Shaping a minibinder against a Chloroflexota thioesterase

The starting design is a 91-residue minibinder that lays its third strand alongside a strand of the target, a thioesterase from a Chloroflexota bacterium. The structures and changes in binding described here come from computation, with nothing measured at the bench.

Target sequence, possibly a single domain of the protein: MPDLTDKIQQGLKHEREWTVADCMLYSPGGDPSRATLSSPSMINELETTAMLGLDHLLPNDGFTVGFHVDIKHVAPAPPGARMKTTAELIEVSGTRFRFHVEAHDLDSGKLIGIGTHRRAAIFP

Starting binder: MEEREYKLMIIKQGGQIILQAISLFGGETYSKSVSFSLDKADEALERFSEVLKRSEEFEEDADELIEEMKKALKEFKEKGKDVITVRVAFR

The binder's Ser31, Ser33 and Ser35 hydrogen-bond along the target strand from His14 to Glu17, and its Lys32 forms a salt bridge with target Glu15. Its first two strands cover a helical patch of the target, with Met9 and Ile22 against His56 and Ile18 against Leu52. Each variant is compared with the parent, meaning the best design so far, and all mutations are in the binder.

1. Ser31Ala, in the third strand, raises predicted affinity sharply and gives a new parent. Serine hydrogen-bonds to target His14. Alanine gives up that bonding but still packs on the ring, and its backbone now pairs with target Lys13 as well as Glu15. Removing the hydroxyl probably lets the strands settle closer together.

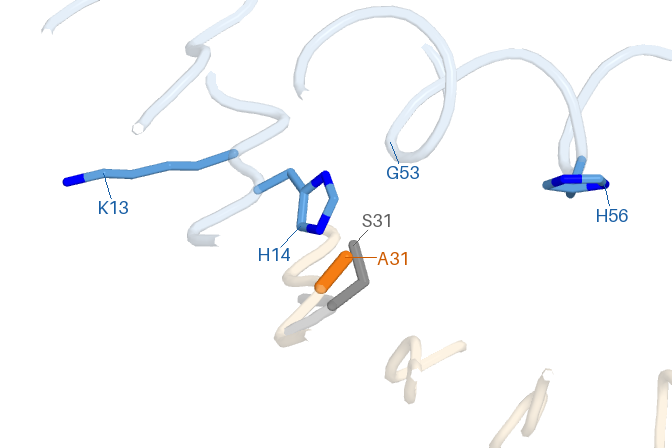
Ser31Ala near target Lys13, His14, Gly53 and His56, with the old side chain gray, the new one orange and target residues blue. In every panel, a dashed line is a polar contact in that particular model; the text follows the consensus of the predictions, so the two can differ.

2. Lys7Leu, in the first strand, ranks higher and is carried forward. The lysine's hydrogen bond to the backbone of target His56 disappears, and leucine only grazes that residue. Binder Arg87 picks up packing on target Pro2, but the contacts offer no clear explanation for the gain.

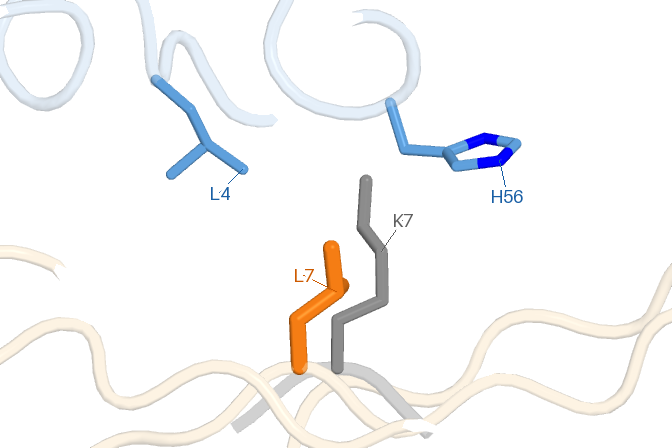
Lys7Leu with target Leu4 and His56.

3. Ile18Val, in the second strand, leaves predicted affinity about level, so the parent stays. Both side chains pack on target Leu52, suggesting that the smaller hydrophobe is enough.

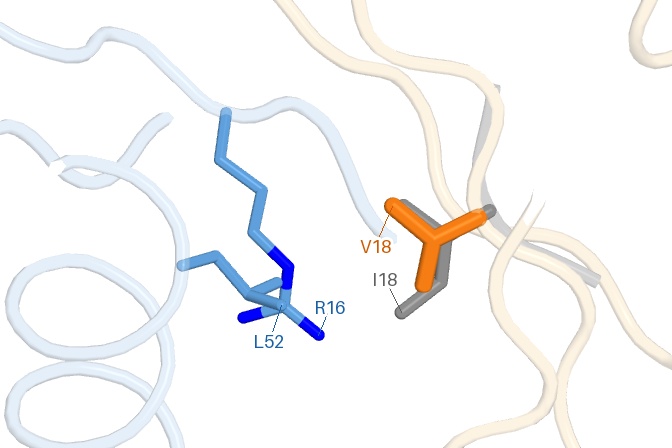
Ile18Val with target Arg16 and Leu52.

4. Gln20Leu, Ser33Arg and Ser35Thr together rank far lower and are dropped. In the parent, Gln20 hydrogen-bonds to the backbone of target Leu52, Ser33 to target His14 and Ser35 to target Arg16. The variant has no reliable docking position. A long arginine may crowd the paired strands, but the three effects cannot be separated.

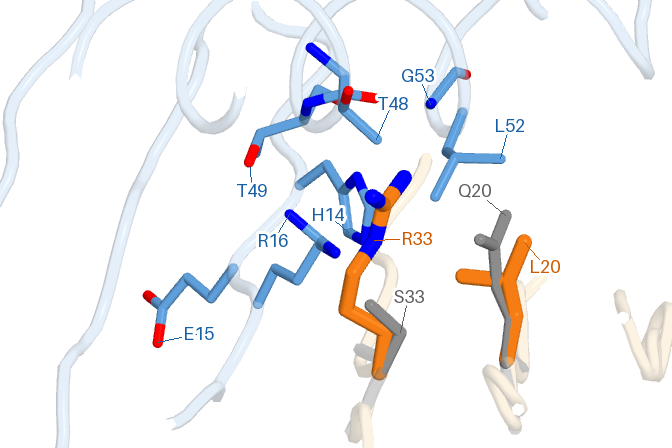
Ser33Arg and Gln20Leu laid onto the parent's pose, near target His14, Glu15, Arg16 and Leu52.

5. Thr29Ile, in the third strand, makes little difference to the ranking and is not kept. Isoleucine trades a hydrogen bond to the backbone of target Lys7 for packing on that residue, while retaining the contact with target Leu12. The exchange appears roughly even.

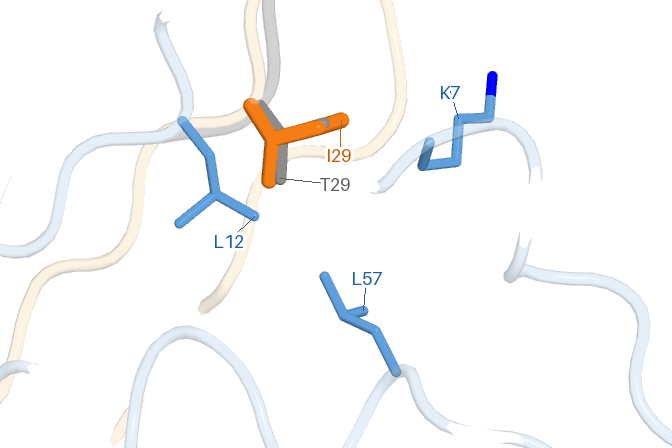
Thr29Ile with target Lys7, Leu12 and Leu57.

6. With Thr29Met, predicted affinity falls, and the parent stands. Methionine packs on target Lys7 and Leu57 but loses both the hydrogen bond and the contact with Leu12. Threonine and isoleucine branch close to the backbone, a shape that favors strands and may fit better against Leu12.

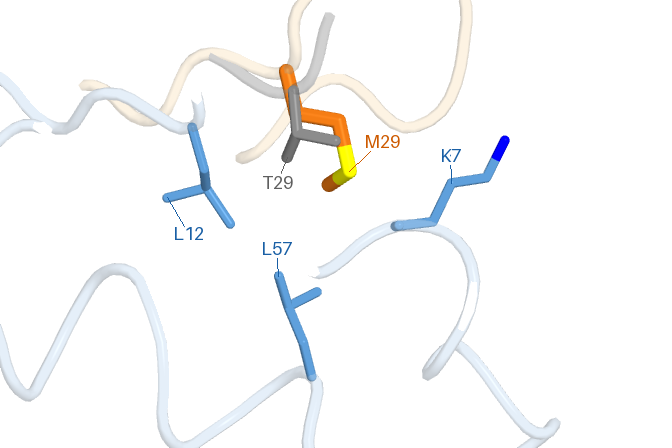
Thr29Met with target Lys7, Leu12 and Leu57.

7. Lys32Leu, in the third strand, ranks about even and is set aside. Leucine still packs on target Glu15 but cannot form the salt bridge. That charge pair seems to add little, as is common where water competes for the charges.

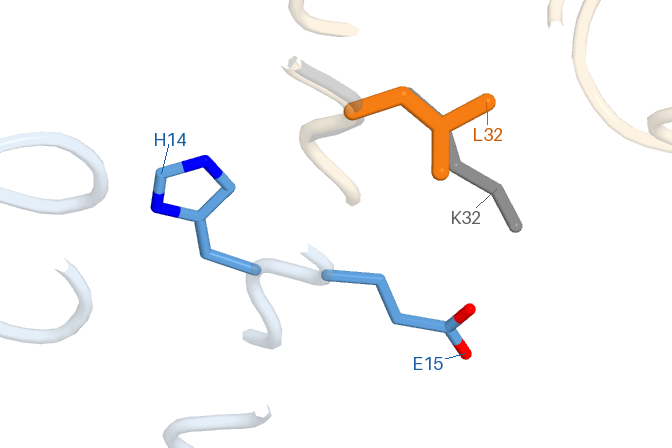
Lys32Leu with target His14 and Glu15.

8. Gln20Met, Thr29Ile and Ala41Ser leave the ranking essentially unchanged, and none is adopted. Methionine, in the second strand, packs on target His14 and Leu52 without glutamine's hydrogen bond to the Leu52 backbone. Ile29 again packs on target Lys7 and Leu12, while position 41, in the helix, has no lasting target contact. Packing may compensate for the lost polar bond at position 20.

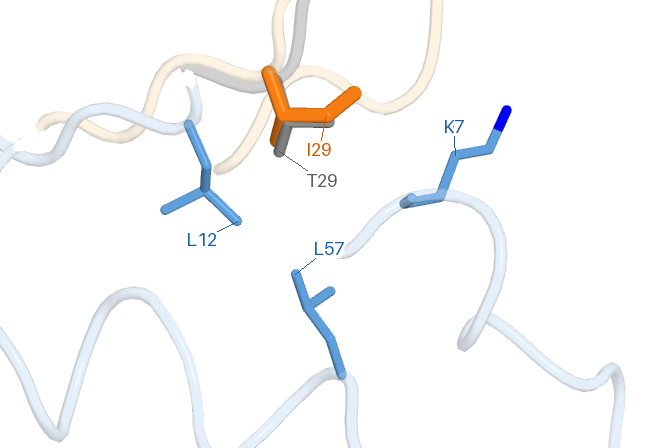
Thr29Ile, one mutation of this variant, with target Lys7, Leu12 and Leu57.

9. Predicted affinity rises with Gln13His, Thr29Ile and Val88Leu, and all three enter the parent. Like glutamine, His13 in the first strand only brushes target Thr48 and Met51. Ile29 packs as in earlier variants, and position 88 in the fourth strand makes no steady contact. Binder Gln16 gains a hydrogen bond to target Arg16. Thr29Ile alone was neutral, so the gain presumably involves at least one of the other mutations, perhaps through a small shift of the sheet.

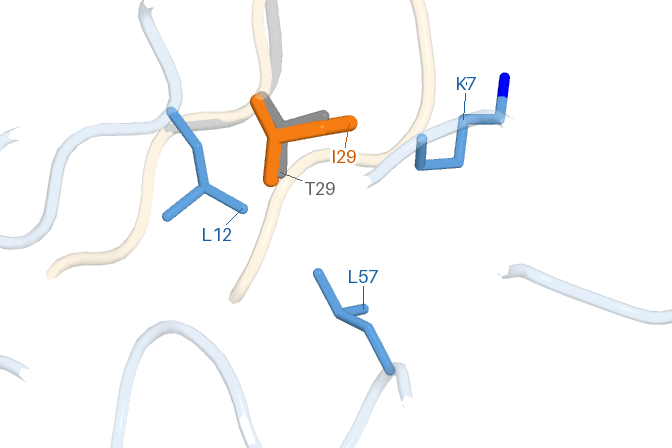
Thr29Ile from this combination, with target Lys7, Leu12 and Leu57.

10. Ser33Glu, in the third strand, sends predicted affinity steeply down and is rejected. Serine hydrogen-bonds to and packs on target His14, while its backbone pairs with target Glu15 and Glu17. With glutamate, no dependable pose emerges. Variants bearing either charge here have now fared badly, which suggests too little room for a long charged side chain.

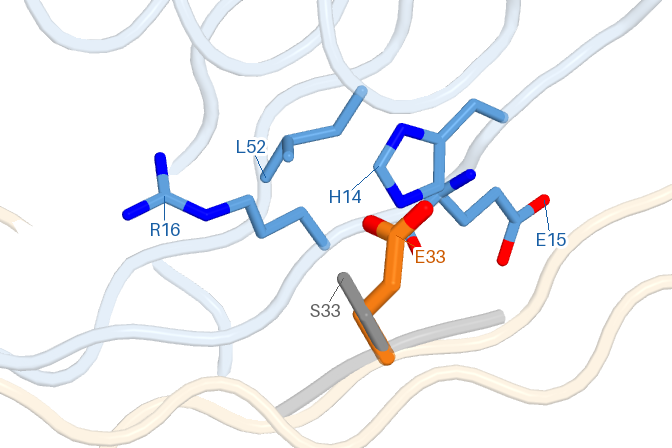
Ser33Glu laid onto the parent's pose, near target His14, Glu15, Arg16 and Leu52.

11. Ile18Phe, Ile29Ala and Tyr30Phe rank much lower, leaving the parent in place. Phe18 adds target Thr48 to its Leu52 contact, and Phe30 adds Glu15 to its Lys13 contact, but Ala29 loses target Leu12. Binder Gln16 and Ser35 lose their hydrogen bonds to target Arg16, and Ser35 stops pairing with Glu17. The strands seem to peel apart at that end, though no single mutation can be blamed.

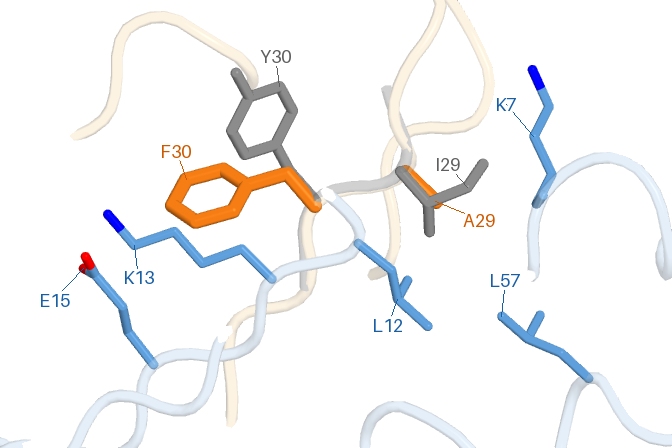
Ile29Ala and Tyr30Phe with target Lys7, Leu12, Lys13, Glu15 and Leu57.

12. For Gln16Asp, in the second strand, predicted affinity holds steady, as does the parent. The hydrogen bond to target Arg16 is lost, and the shorter aspartate forms no stable contact despite its complementary charge. That bond therefore looks dispensable.

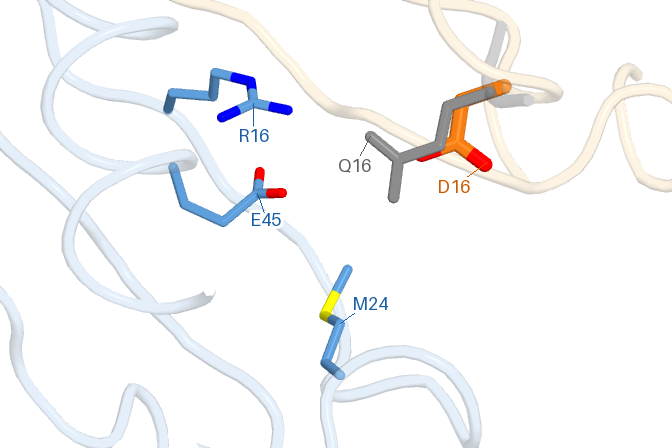
Gln16Asp with target Arg16, Met24 and Glu45.

13. Ile18Val, Ile22Val and Arg87Asp rank higher and become part of the parent. Val18 keeps the packing on target Leu52, and position 22 in the second strand has no steady contact before or after. In the fourth strand, arginine's packing on target Pro2 gives way to a faint touch between aspartate and target Met1. Binder Ile11 gains packing on target His56, but it also did so with Ile18Val alone, which was neutral. The source of the improvement remains unclear.

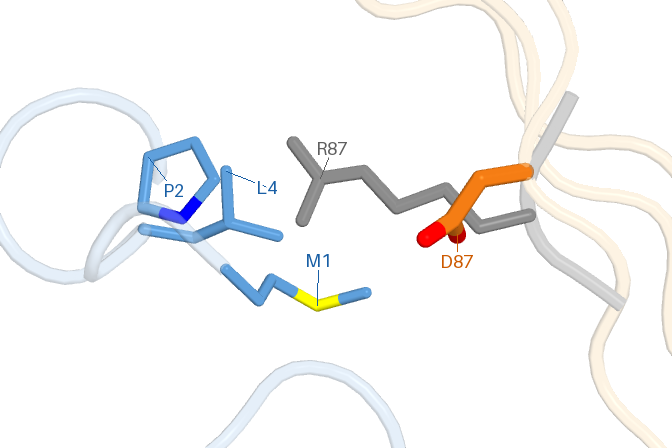
Arg87Asp with target Met1, Pro2 and Leu4.

14. Met9Leu, in the first strand, produces no appreciable change in rank and is not retained. Either side chain packs on target His56, so a medium-sized hydrophobe seems sufficient against this ring.

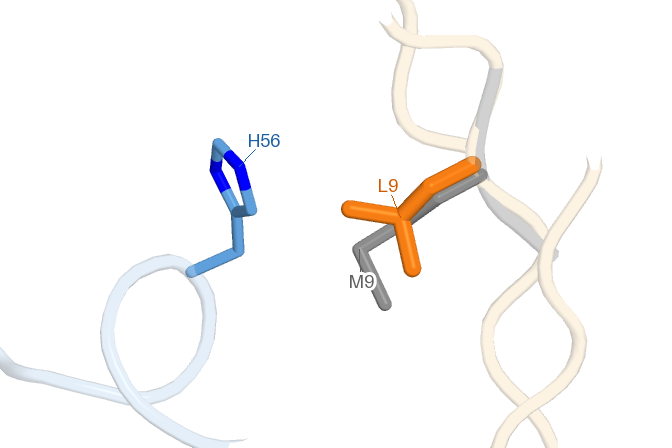
Met9Leu with target His56.

15. Ser35Thr, in the third strand, lowers predicted affinity and is discarded. Threonine keeps the hydrogen bond to target Arg16 and the backbone pairing with Glu17, and even adds packing on Trp18. However, binder Ile11 loses target His56. The extra methyl may nudge the binder away from the helical patch.

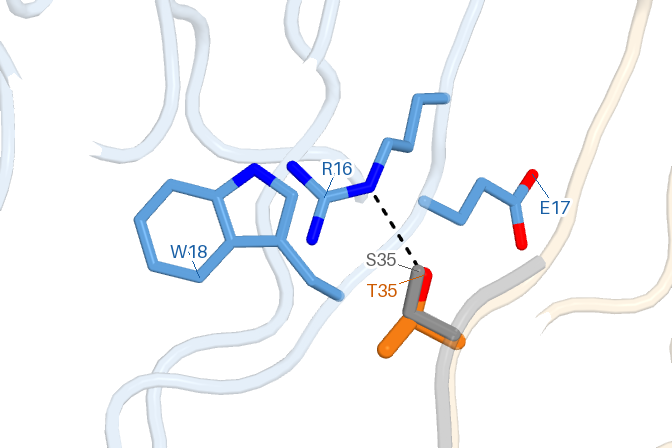
Ser35Thr with target Arg16, Glu17 and Trp18.

16. Val34Lys, in the third strand, ranks far below the parent, which is retained. Valine scarcely touches target Glu17, yet with lysine the binder finds no convincing pose. The contacts do not explain this, though valine may help hold the strand in shape for pairing.

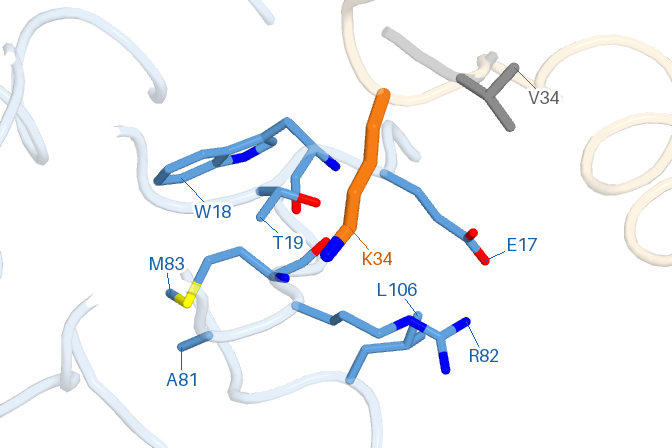
Val34Lys laid onto the parent's pose, near target Glu17, Trp18, Arg82 and Leu106.

The best design overall is variant 13, which ranks far above the start and has a confidently predicted interface. It carries Lys7Leu, Gln13His, Ile18Val, Ile22Val, Thr29Ile, Ser31Ala, Arg87Asp and Val88Leu.

Final binder: MEEREYLLMIIKHGGQIVLQAVSLFGGEIYAKSVSFSLDKADEALERFSEVLKRSEEFEEDADELIEEMKKALKEFKEKGKDVITVDLAFR

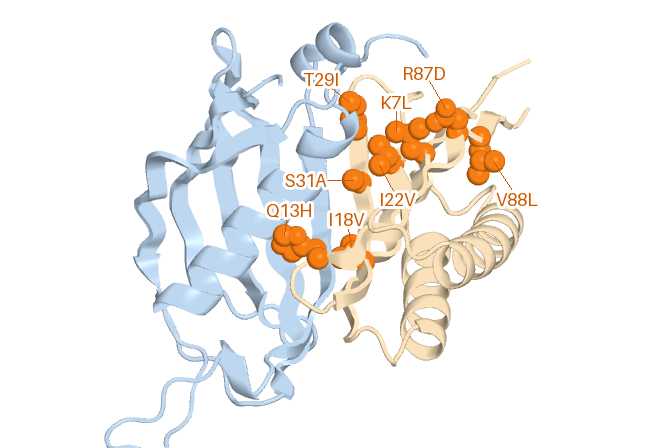
The final complex, with the target pale blue, the binder pale orange and side chains that differ from the start as orange spheres.

The predictions favor a binder whose third strand pairs backbone to backbone with the target from Gly11 to Glu17. Along that strand they favor small side chains: alanine at 31 and serine at 33 against target His14, and serine at 35 beside target Arg16. Position 29 suits isoleucine or threonine, branched residues that reach target Leu12, and position 34 is best left as valine. Over target Leu52 and His56, moderate hydrophobes at binder positions 9, 11 and 18 serve well, whereas the polar contacts of Gln16 and Lys32 appear optional. The predictions argue against long charged side chains at 33, lysine at 34, methionine at 29 and even one extra methyl at 35.